The target was a DUF1659 domain-containing protein from a Syntrophomonadaceae bacterium.

Target sequence (residues cited without a prefix): MAVLETPLGSTLRITLETDFDDDGKPILKNRNFRNVKPNAANQDVFDIANLLVSLQQHTLNAVLRIDEVHLGEE

Starting antibody Fv (heavy chain H: and light chain L:, each numbered sequentially): VH: QVQLVQSGAEVKKPGSSVKVSCKASGYTFEYYKINWVRQAPGQGLEWMGWINPGSGFRYYNPKFKGRVTITADKSTSTAYMELSSLRSEDTAVYYCARGRGRRSSGYWGQGTTVTVSS VL: DIVMTQSPDSLAVSLGERATINCRSSQSFDSEGRSNSLEWYQQKPGQPPKLLIYKASKRASGVPDRFSGSGSGTDFTLTISSLQAEDVAVYYCFHFANNQRTFGGGTKVEIK

The predicted pose of the binder on its target:
Amino acid sequence: MAVLETPLGSTLRITLETDFDDDGKPILKNRNFRNVKPNAANQDVFDIANLLVSLQQHTLNAVLRIDEVHLGEE
Amino acid sequence: QVQLVQSGAEVKKPGSSVKVSCKASGYTFEYYKINWVRQAPGQGLEWMGWINPGSGFRYYNPKFKGRVTITADKSTSTAYMELSSLRSEDTAVYYCARGRGRRSSGYWGQGTTVTVSS
Amino acid sequence: DIVMTQSPDSLAVSLGERATINCRSSQSFDSEGRSNSLEWYQQKPGQPPKLLIYKASKRASGVPDRFSGSGSGTDFTLTISSLQAEDVAVYYCFHFANNQRTFGGGTKVEIK
Repeated sequence: MAVLETPLGSTLRITLETDFDDDGKPILKNRNFRNVKPNAANQDVFDIANLLVSLQQHTLNAVLRIDEVHLGEE
Repeated sequence: QVQLVQSGAEVKKPGSSVKVSCKASGYTFEYYKINWVRQAPGQGLEWMGWINPGSGFRYYNPKFKGRVTITADKSTSTAYMELSSLRSEDTAVYYCARGRGRRSSGYWGQGTTVTVSS
Repeated sequence: DIVMTQSPDSLAVSLGERATINCRSSQSFDSEGRSNSLEWYQQKPGQPPKLLIYKASKRASGVPDRFSGSGSGTDFTLTISSLQAEDVAVYYCFHFANNQRTFGGGTKVEIK
């Protein structure tokens, strides 16, 4: 019995530093960009993230790619 | 007590590389970016880049792209800056720094003098 | 790229007199003209820089009242209302936006 993976989609999450607390720890805000093609290369997704960061004032904290898959039996 | 302690002075020949360390203590290393800033003799401050030790993300001043590598080791709470293909113009004091908060000033290492000469 | 232009390059001021240092950025990302990312640093010989002003106008902890910052958008000013002997230093403006960080060229302040 083989398990099949059916990609459902990917989300690019950019975490931005919008301010700092009293000690200088960044205050974070997530921006999610849905409908990333499941077969998109990670380097291309990362390049898009950096472009998006360059179009606004906040500093990049993190970039995540979140993939969803449906698991089933063939 | 937040503290940044840098490695000692270095004398290098043109074309070689230098790697400066910055050991952090007194805070959670992965929560705060480390910036690298240099200052040539009699010159102003020049930002080189930063690293986010938590995410591993780094950003470099385009002036140094291709020659600078900034890294961090979370297990030792130490950041590193490596500058390759050294020239005499790279003679400077190199600082690591953690940025300010709303109620705290920023924190700077003591500086590391790098001299590039034949 | 953001460019920070400081003026003057050097400044000689009599003790007790006002010193004024200007900083201009090539652009601003703050739509309200507020510069939450503009800072001023003081550097004395042989020492790392010390934060004086953050968010354009807020004094850092332990900074004397004679230091003040003002300005918005692209034009910013550091003022030392009554220069003291210990204020002889080089002063830098600093700006950060997105991933970039930029120092101004510095202004050397001396006693006349």

All the structures and binding effects described here were predicted by computation, and none was measured.

The first mutant was L:R101Y, in CDR-L3, where the arginine hydrogen-bonded to T59. On a quick pass, the prediction was that it hurt binding. The tyrosine lay against T59 without that bond, and the heavy-chain contacts shifted, with H:W50 leaving T59 and H:S55 leaving N61 and A62. A rigid ring was probably a poor substitute for a long, flexible donor. The starting design remained the reference, the best so far and the parent of the next mutant.

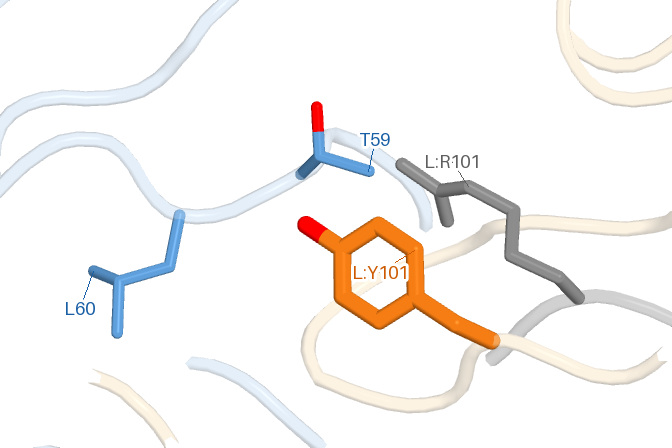
L:R101Y near T59 and L60, with the old side chain in gray, the new one in orange and target residues in blue. Only one of the repeated predictions is pictured each time, with dashes for its possible hydrogen bonds; the description keeps to bonds found in a majority of the models.

H:R103E reversed a charge in CDR-H3, where the arginine rested on D22 and shared a backbone hydrogen bond with it. Under this variant, interaction with the target was predicted to be disfavoured. The mutant could not be placed reliably, so its contacts were unknown. Repulsion was a plausible cause, since the glutamate would have faced a loop carrying D21, D22 and D23.

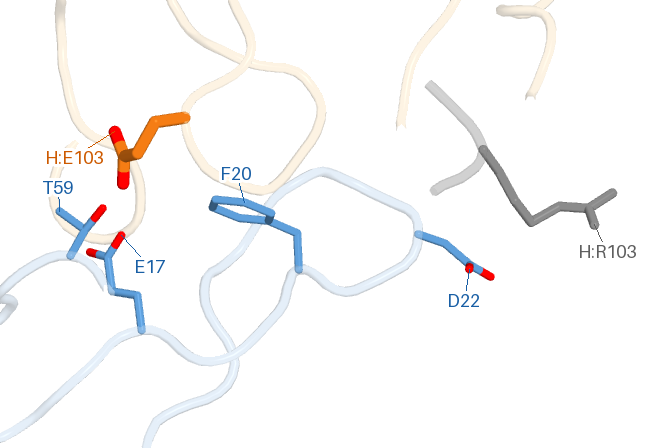
H:R103E laid onto the reference pose, with E17, F20, D22 and T59.

H:R103K/L:F96M kept the positive charge beside D22 and replaced the CDR-L3 phenylalanine that lay against F20. The pair appeared detrimental to predicted binding. Again there was no trustworthy model of the complex. Losing the contact between two aromatic rings may have mattered, but the substitutions could not be separated.

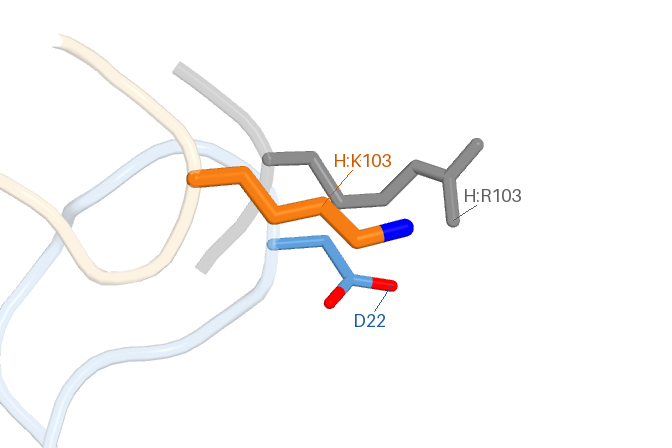
H:R103K beside D22.

L:G33S added a small side chain to CDR-L1, at a glycine with no consistent target contact. As a variant of the reference, it was predicted to be a stronger binder, and it took over that role. The serine only grazed Q57, which hardly explained the gain. It may have steadied the loop, since serine allows fewer backbone conformations than glycine.

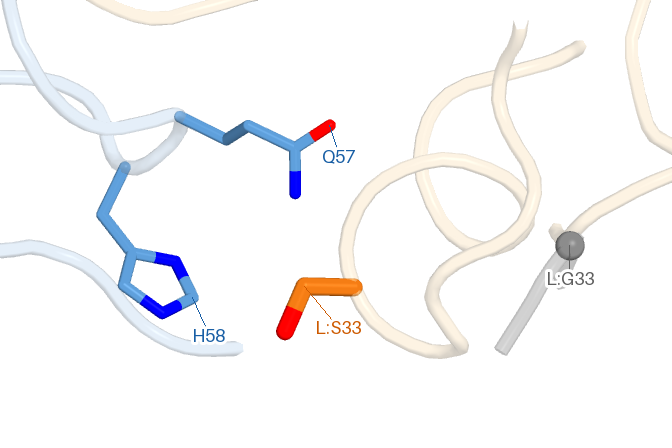
L:G33S near Q57 and H58, with the old binder laid onto the new pose.

Next came H:R102G/L:S35N/L:R101Y. In CDR-H3, H:R102 formed salt bridges with D19 and D22 and hydrogen bonds to the backbone from F20 to D22. L:S35 had no regular partner, and L:R101 bonded to T59. Taken together, the substitutions appeared to disfavour binding strongly in the prediction. The glycine merely brushed the acidic loop, neither new light-chain residue engaged the target, and H:R98 lost its salt bridge with D23. Stripping out H:R102 probably cost a great deal, though L:R101Y had already been unfavourable alone.

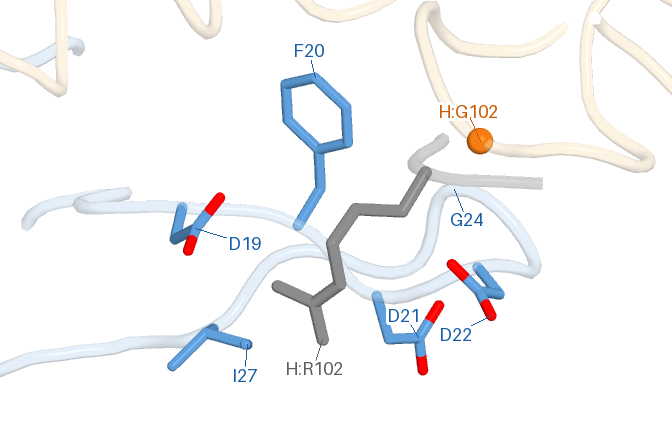
H:R102G with D19, F20, D21, D22, G24 and I27.

H:Y31D/H:S104N changed a CDR-H1 tyrosine that leaned on K25 and a CDR-H3 serine that bonded to the backbone of D22 and D23. Introducing the pair raised the predicted affinity, and this mutant became the reference. H:D31 stayed against K25 and added a salt bridge to it, while H:N104 kept only the bond to D23. Pairing an acid with the lysine was the more obvious explanation, although neither substitution was tried alone.

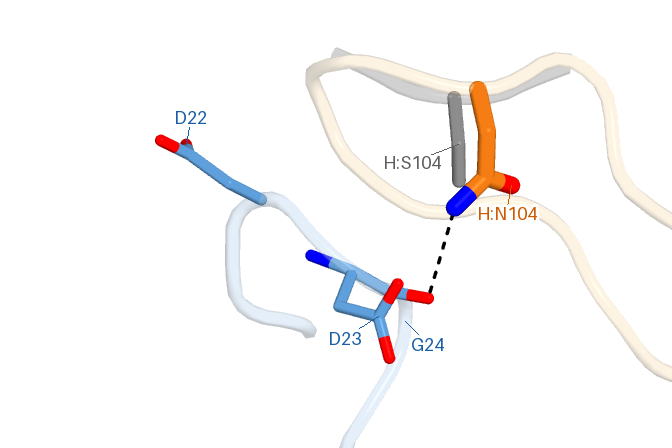
H:S104N with D22, D23 and G24.

H:G101N/L:K55R/L:N99R touched three loops. H:G101 skimmed the stretch from D21 to G24, L:K55 in CDR-L2 formed a salt bridge with D19, and L:N99 bonded to the backbone of L60. At first pass, the combination seemed to hurt predicted binding badly. No dependable pose emerged to show why. Each new side chain was larger than the old one, so crowding was possible at any of the sites.

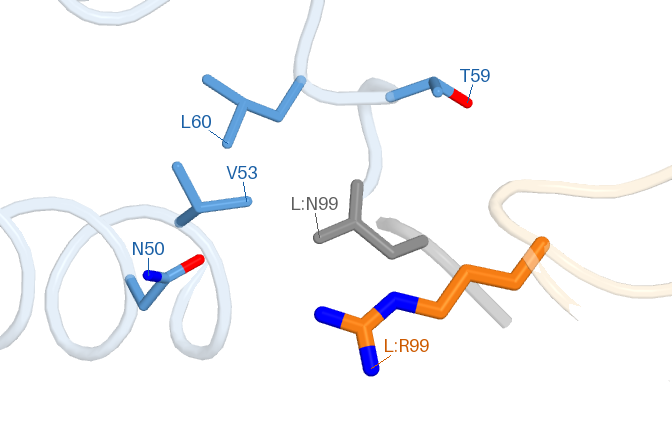
L:N99R with N50, V53, T59 and L60.

L:R101Y was then tried alone in the updated reference, where the arginine still bonded to T59. Binding was predicted to be disfavoured under this variant. The ring again touched T59 without a hydrogen bond, and nearby L:N98 lost both its contact with V53 and its bond to T59. The same result in two backgrounds suggested that the arginine helped to hold the interface around this threonine in place.

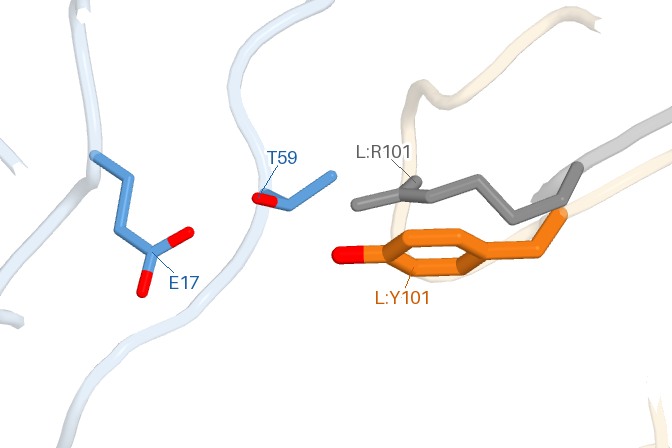
L:R101Y with E17 and T59.

In H:K33G/L:F29N/L:S33Q, the CDR-H1 lysine being replaced had a salt bridge with E17 and a bond to the L60 backbone. L:F29 and L:S33 both lay against Q57, the serine by now hydrogen-bonding to it. The set appeared detrimental to computed binding. The glycine made no lasting contact and L:N29 scarcely reached Q57, while L:Q33 stayed on Q57 and bonded to H58. That new bond presumably could not make up for a lost charge pair and a lost aromatic surface.

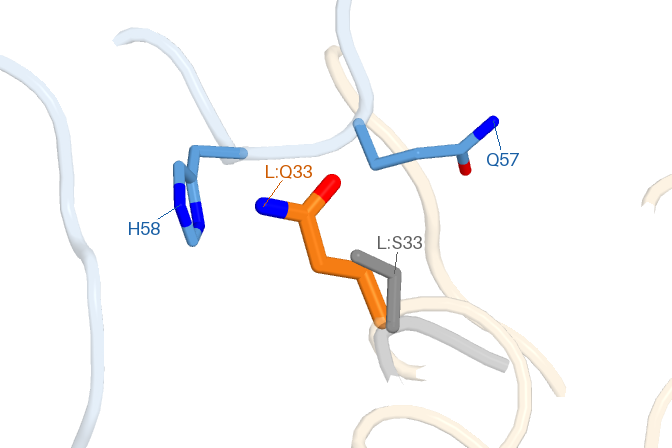
L:S33Q with Q57 and H58.

L:D30L/L:S31A/L:A97L made the light chain more hydrophobic. The two CDR-L1 residues had no stable contacts, and L:A97 in CDR-L3 only just reached Q57. Relative to the reference, this mutant was modelled as a stronger binder, and it was carried forward. L:L30 settled against Q56 and Q57, and L:L97 against Q57, while L:A31 stayed clear of the target. L:F29 now met L55, and L:N98 gained a bond to the Q56 backbone. The leucines probably helped by covering the aliphatic parts of the glutamines, though their separate shares were unknown.

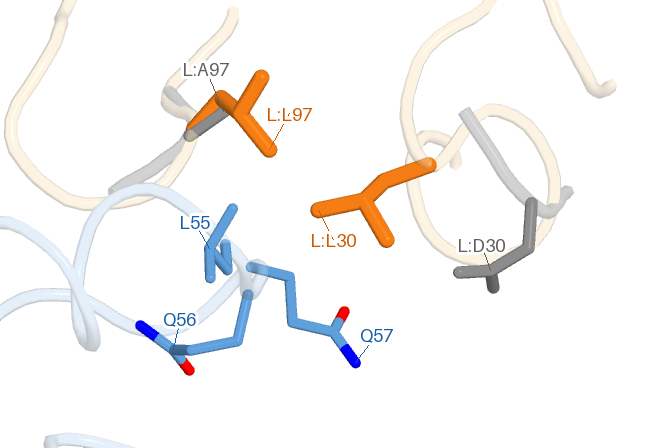
L:D30L and L:A97L with L55, Q56 and Q57, the old binder laid onto the new pose.

H:R102S/H:N104S/L:S33G shortened the arginine that bridged D19 and D22, and reverted the residues bonded to the D23 backbone and to Q57. As a group, these appeared to disfavour binding in the model. H:S102 hydrogen-bonded to D22 but could form no salt bridge, and both reverted positions lost touch with the target. L:F29 and L:L30 also let go of the stretch from L55 to Q57, consistent with L:S33 supporting CDR-L1. The loss could have come from either chain.

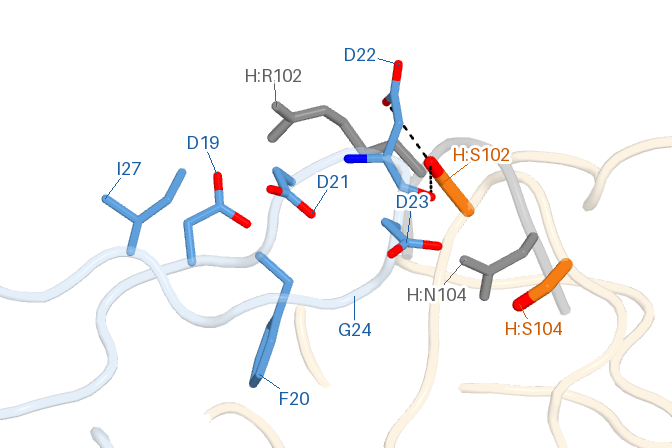
H:R102S and H:N104S with the target from D19 to G24, and I27.

H:N52F/H:R102S/L:F29L combined the same arginine substitution with changes to a CDR-H2 asparagine bonded to the N61 backbone and the phenylalanine resting on L55. Introducing them lowered the predicted affinity. H:F52 lay against N61 with no hydrogen bond, and L:L29 made only a glancing contact with Q57. H:S102 bonded to the backbone of D22 and G24, but H:R103 and H:N104 lost their bonds to that loop. Serine's hydrogen bonds seemed unable to replace the arginine's reach and charge, though the other two substitutions may also have contributed.

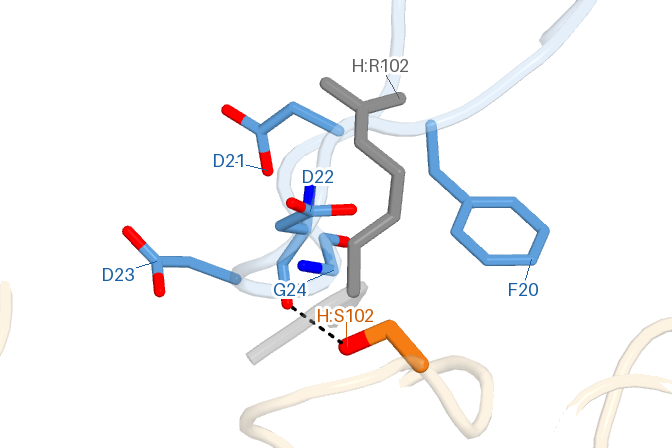
H:R102S with F20, D21, D22, D23 and G24, the old binder laid onto the new pose.

L:N36H altered a CDR-L1 asparagine on the fringe of Q57. A quick pass predicted it to be roughly binding-neutral, and the reference was kept. The histidine bonded to the T18 backbone and lay against D19. Why these contacts brought no clear gain was not evident, though exposed polar contacts often do little more than replace those made with water.

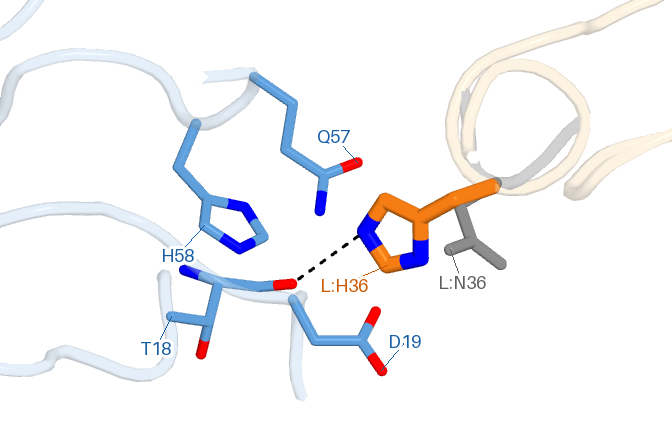
L:N36H with T18, D19, Q57 and H58.

In H:R100T/H:R103K/L:L30I, the original H:R100 lightly touched F20 and G24, H:R103 sat on D22, and L:L30 covered Q56 and Q57. Interaction with the target was predicted to be essentially unaffected, so the reference stood. H:T100 rested on F20, H:K103 reproduced the arginine's contacts, and L:I30 kept Q57 but not Q56. Lysine thus looked acceptable at H:103, which cast suspicion on L:F96M in the earlier pair, although the backgrounds differed and effects here could have cancelled.

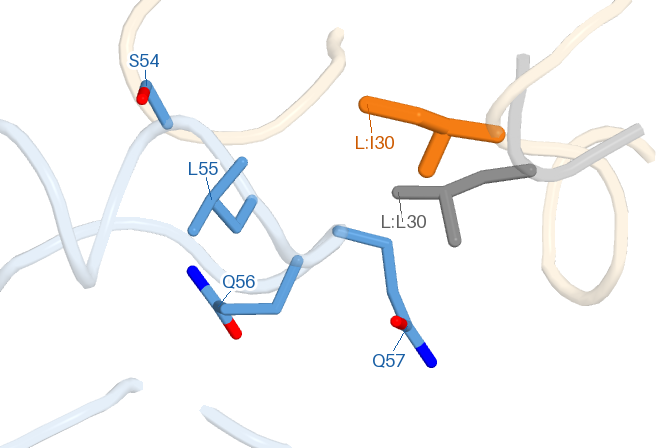
L:L30I with S54, L55, Q56 and Q57.

H:G99L/H:R102G/L:F29L replaced a CDR-H3 glycine with no settled contact, the arginine gripping the acidic loop, and the phenylalanine on L55. The combination appeared detrimental to predicted binding. Neither new leucine engaged the target, H:G102 only skirted the loop, and L:L30 came away from Q56 and Q57. H:R100 picked up a salt bridge with E17, evidently without making good the loss. Every mutant lacking H:R102 had fared worse in the predictions, though each carried other substitutions too.

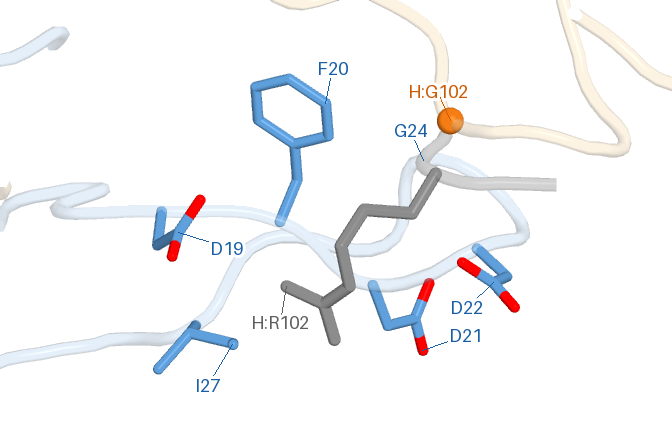
H:R102G with D19, F20, D21, D22, G24 and I27.

L:F29V/L:N98D shrank the side chain on L55 and put a charge on a CDR-L3 asparagine that touched V53 and hydrogen-bonded to Q56, Q57 and T59. Set against the reference, it was predicted to be a much weaker binder. L:D98 kept the bonds made through its own backbone but lost V53 and Q56. The valine found no partner, and L:L30 and L:S33 lost their contacts as well. Aspartate cannot donate a side-chain hydrogen bond to a backbone carbonyl as asparagine can, and this may have compounded the loosening of CDR-L1.

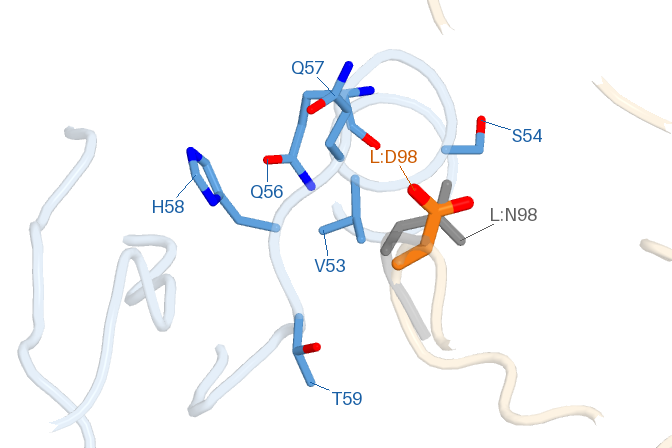
L:N98D with V53, S54, Q56, Q57, H58 and T59.

H:K33Q/L:F96Y/L:R101Y changed the lysine paired with E17, the phenylalanine against F20 and the arginine bonded to T59. Taken as a whole, it appeared to disfavour predicted binding by a wide margin. L:Y96 still lay against F20, but H:Q33 and L:Y101 kept only marginal contacts, and H:R102 lost its hydrogen bonds to the backbone from F20 to D22. Removing two positive charges and their polar contacts was the likeliest cause, and the effect of the added hydroxyl at L:96 remained unresolved.

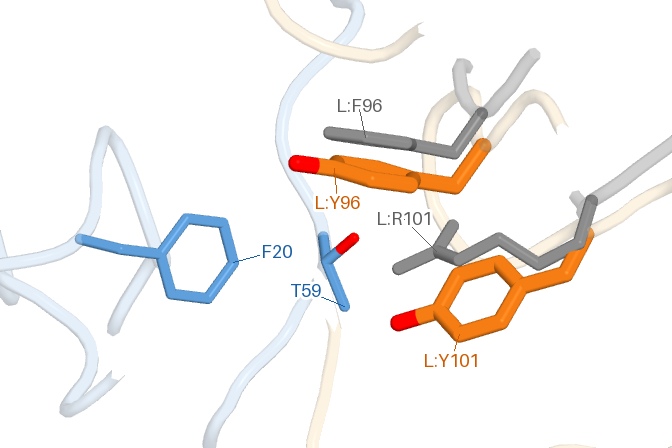
L:F96Y and L:R101Y with F20 and T59.

The best design overall was the reference established by L:D30L/L:S31A/L:A97L, which also carried L:G33S and H:Y31D/H:S104N. It was predicted to bind far better than the starting antibody, and its interface was modelled with confidence.

Final sequence: VH: QVQLVQSGAEVKKPGSSVKVSCKASGYTFEDYKINWVRQAPGQGLEWMGWINPGSGFRYYNPKFKGRVTITADKSTSTAYMELSSLRSEDTAVYYCARGRGRRNSGYWGQGTTVTVSS VL: DIVMTQSPDSLAVSLGERATINCRSSQSFLAESRSNSLEWYQQKPGQPPKLLIYKASKRASGVPDRFSGSGSGTDFTLTISSLQAEDVAVYYCFHFLNNQRTFGGGTKVEIK

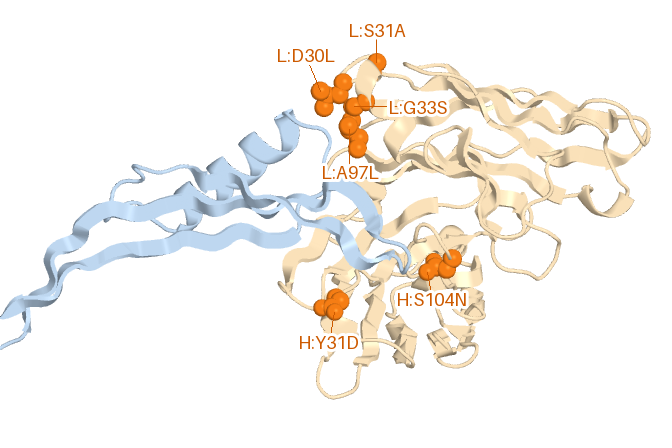
The whole final complex, with the target in pale blue, the binder in pale orange and side chains that differ from the start as orange spheres.

The predictions favoured a binder that held two stretches of this target. The first, from E17 to K25, called for complementary charge: H:R102 across D19 and D22, H:K33 at E17, L:K55 at D19, H:R98 at D23, and arginine or lysine at H:103. An acid suited H:31, opposite K25, while H:N104 bonded to the D23 backbone and L:F96 gave F20 an aromatic partner.

The second stretch, from V53 to A62, called for hydrophobic cover and well-placed hydrogen bonds. The favoured arrangement put L:F29, L:L30 and L:L97 around L55 to Q57, with a small polar serine at L:33. L:N98, L:N99 and H:N52 bonded to the target backbone, and L:R101 to T59. H:W50 on T59 and H:F57 on F46 and L60 completed the surface, but were never varied.

The clearest things to avoid, on these predictions, were an acid at H:103 and a tyrosine at L:101, each unfavourable on its own. Shortening H:R102, neutralising H:K33, shrinking L:F29 and placing an acid at L:98 were also disfavoured, though that evidence came only from combined substitutions.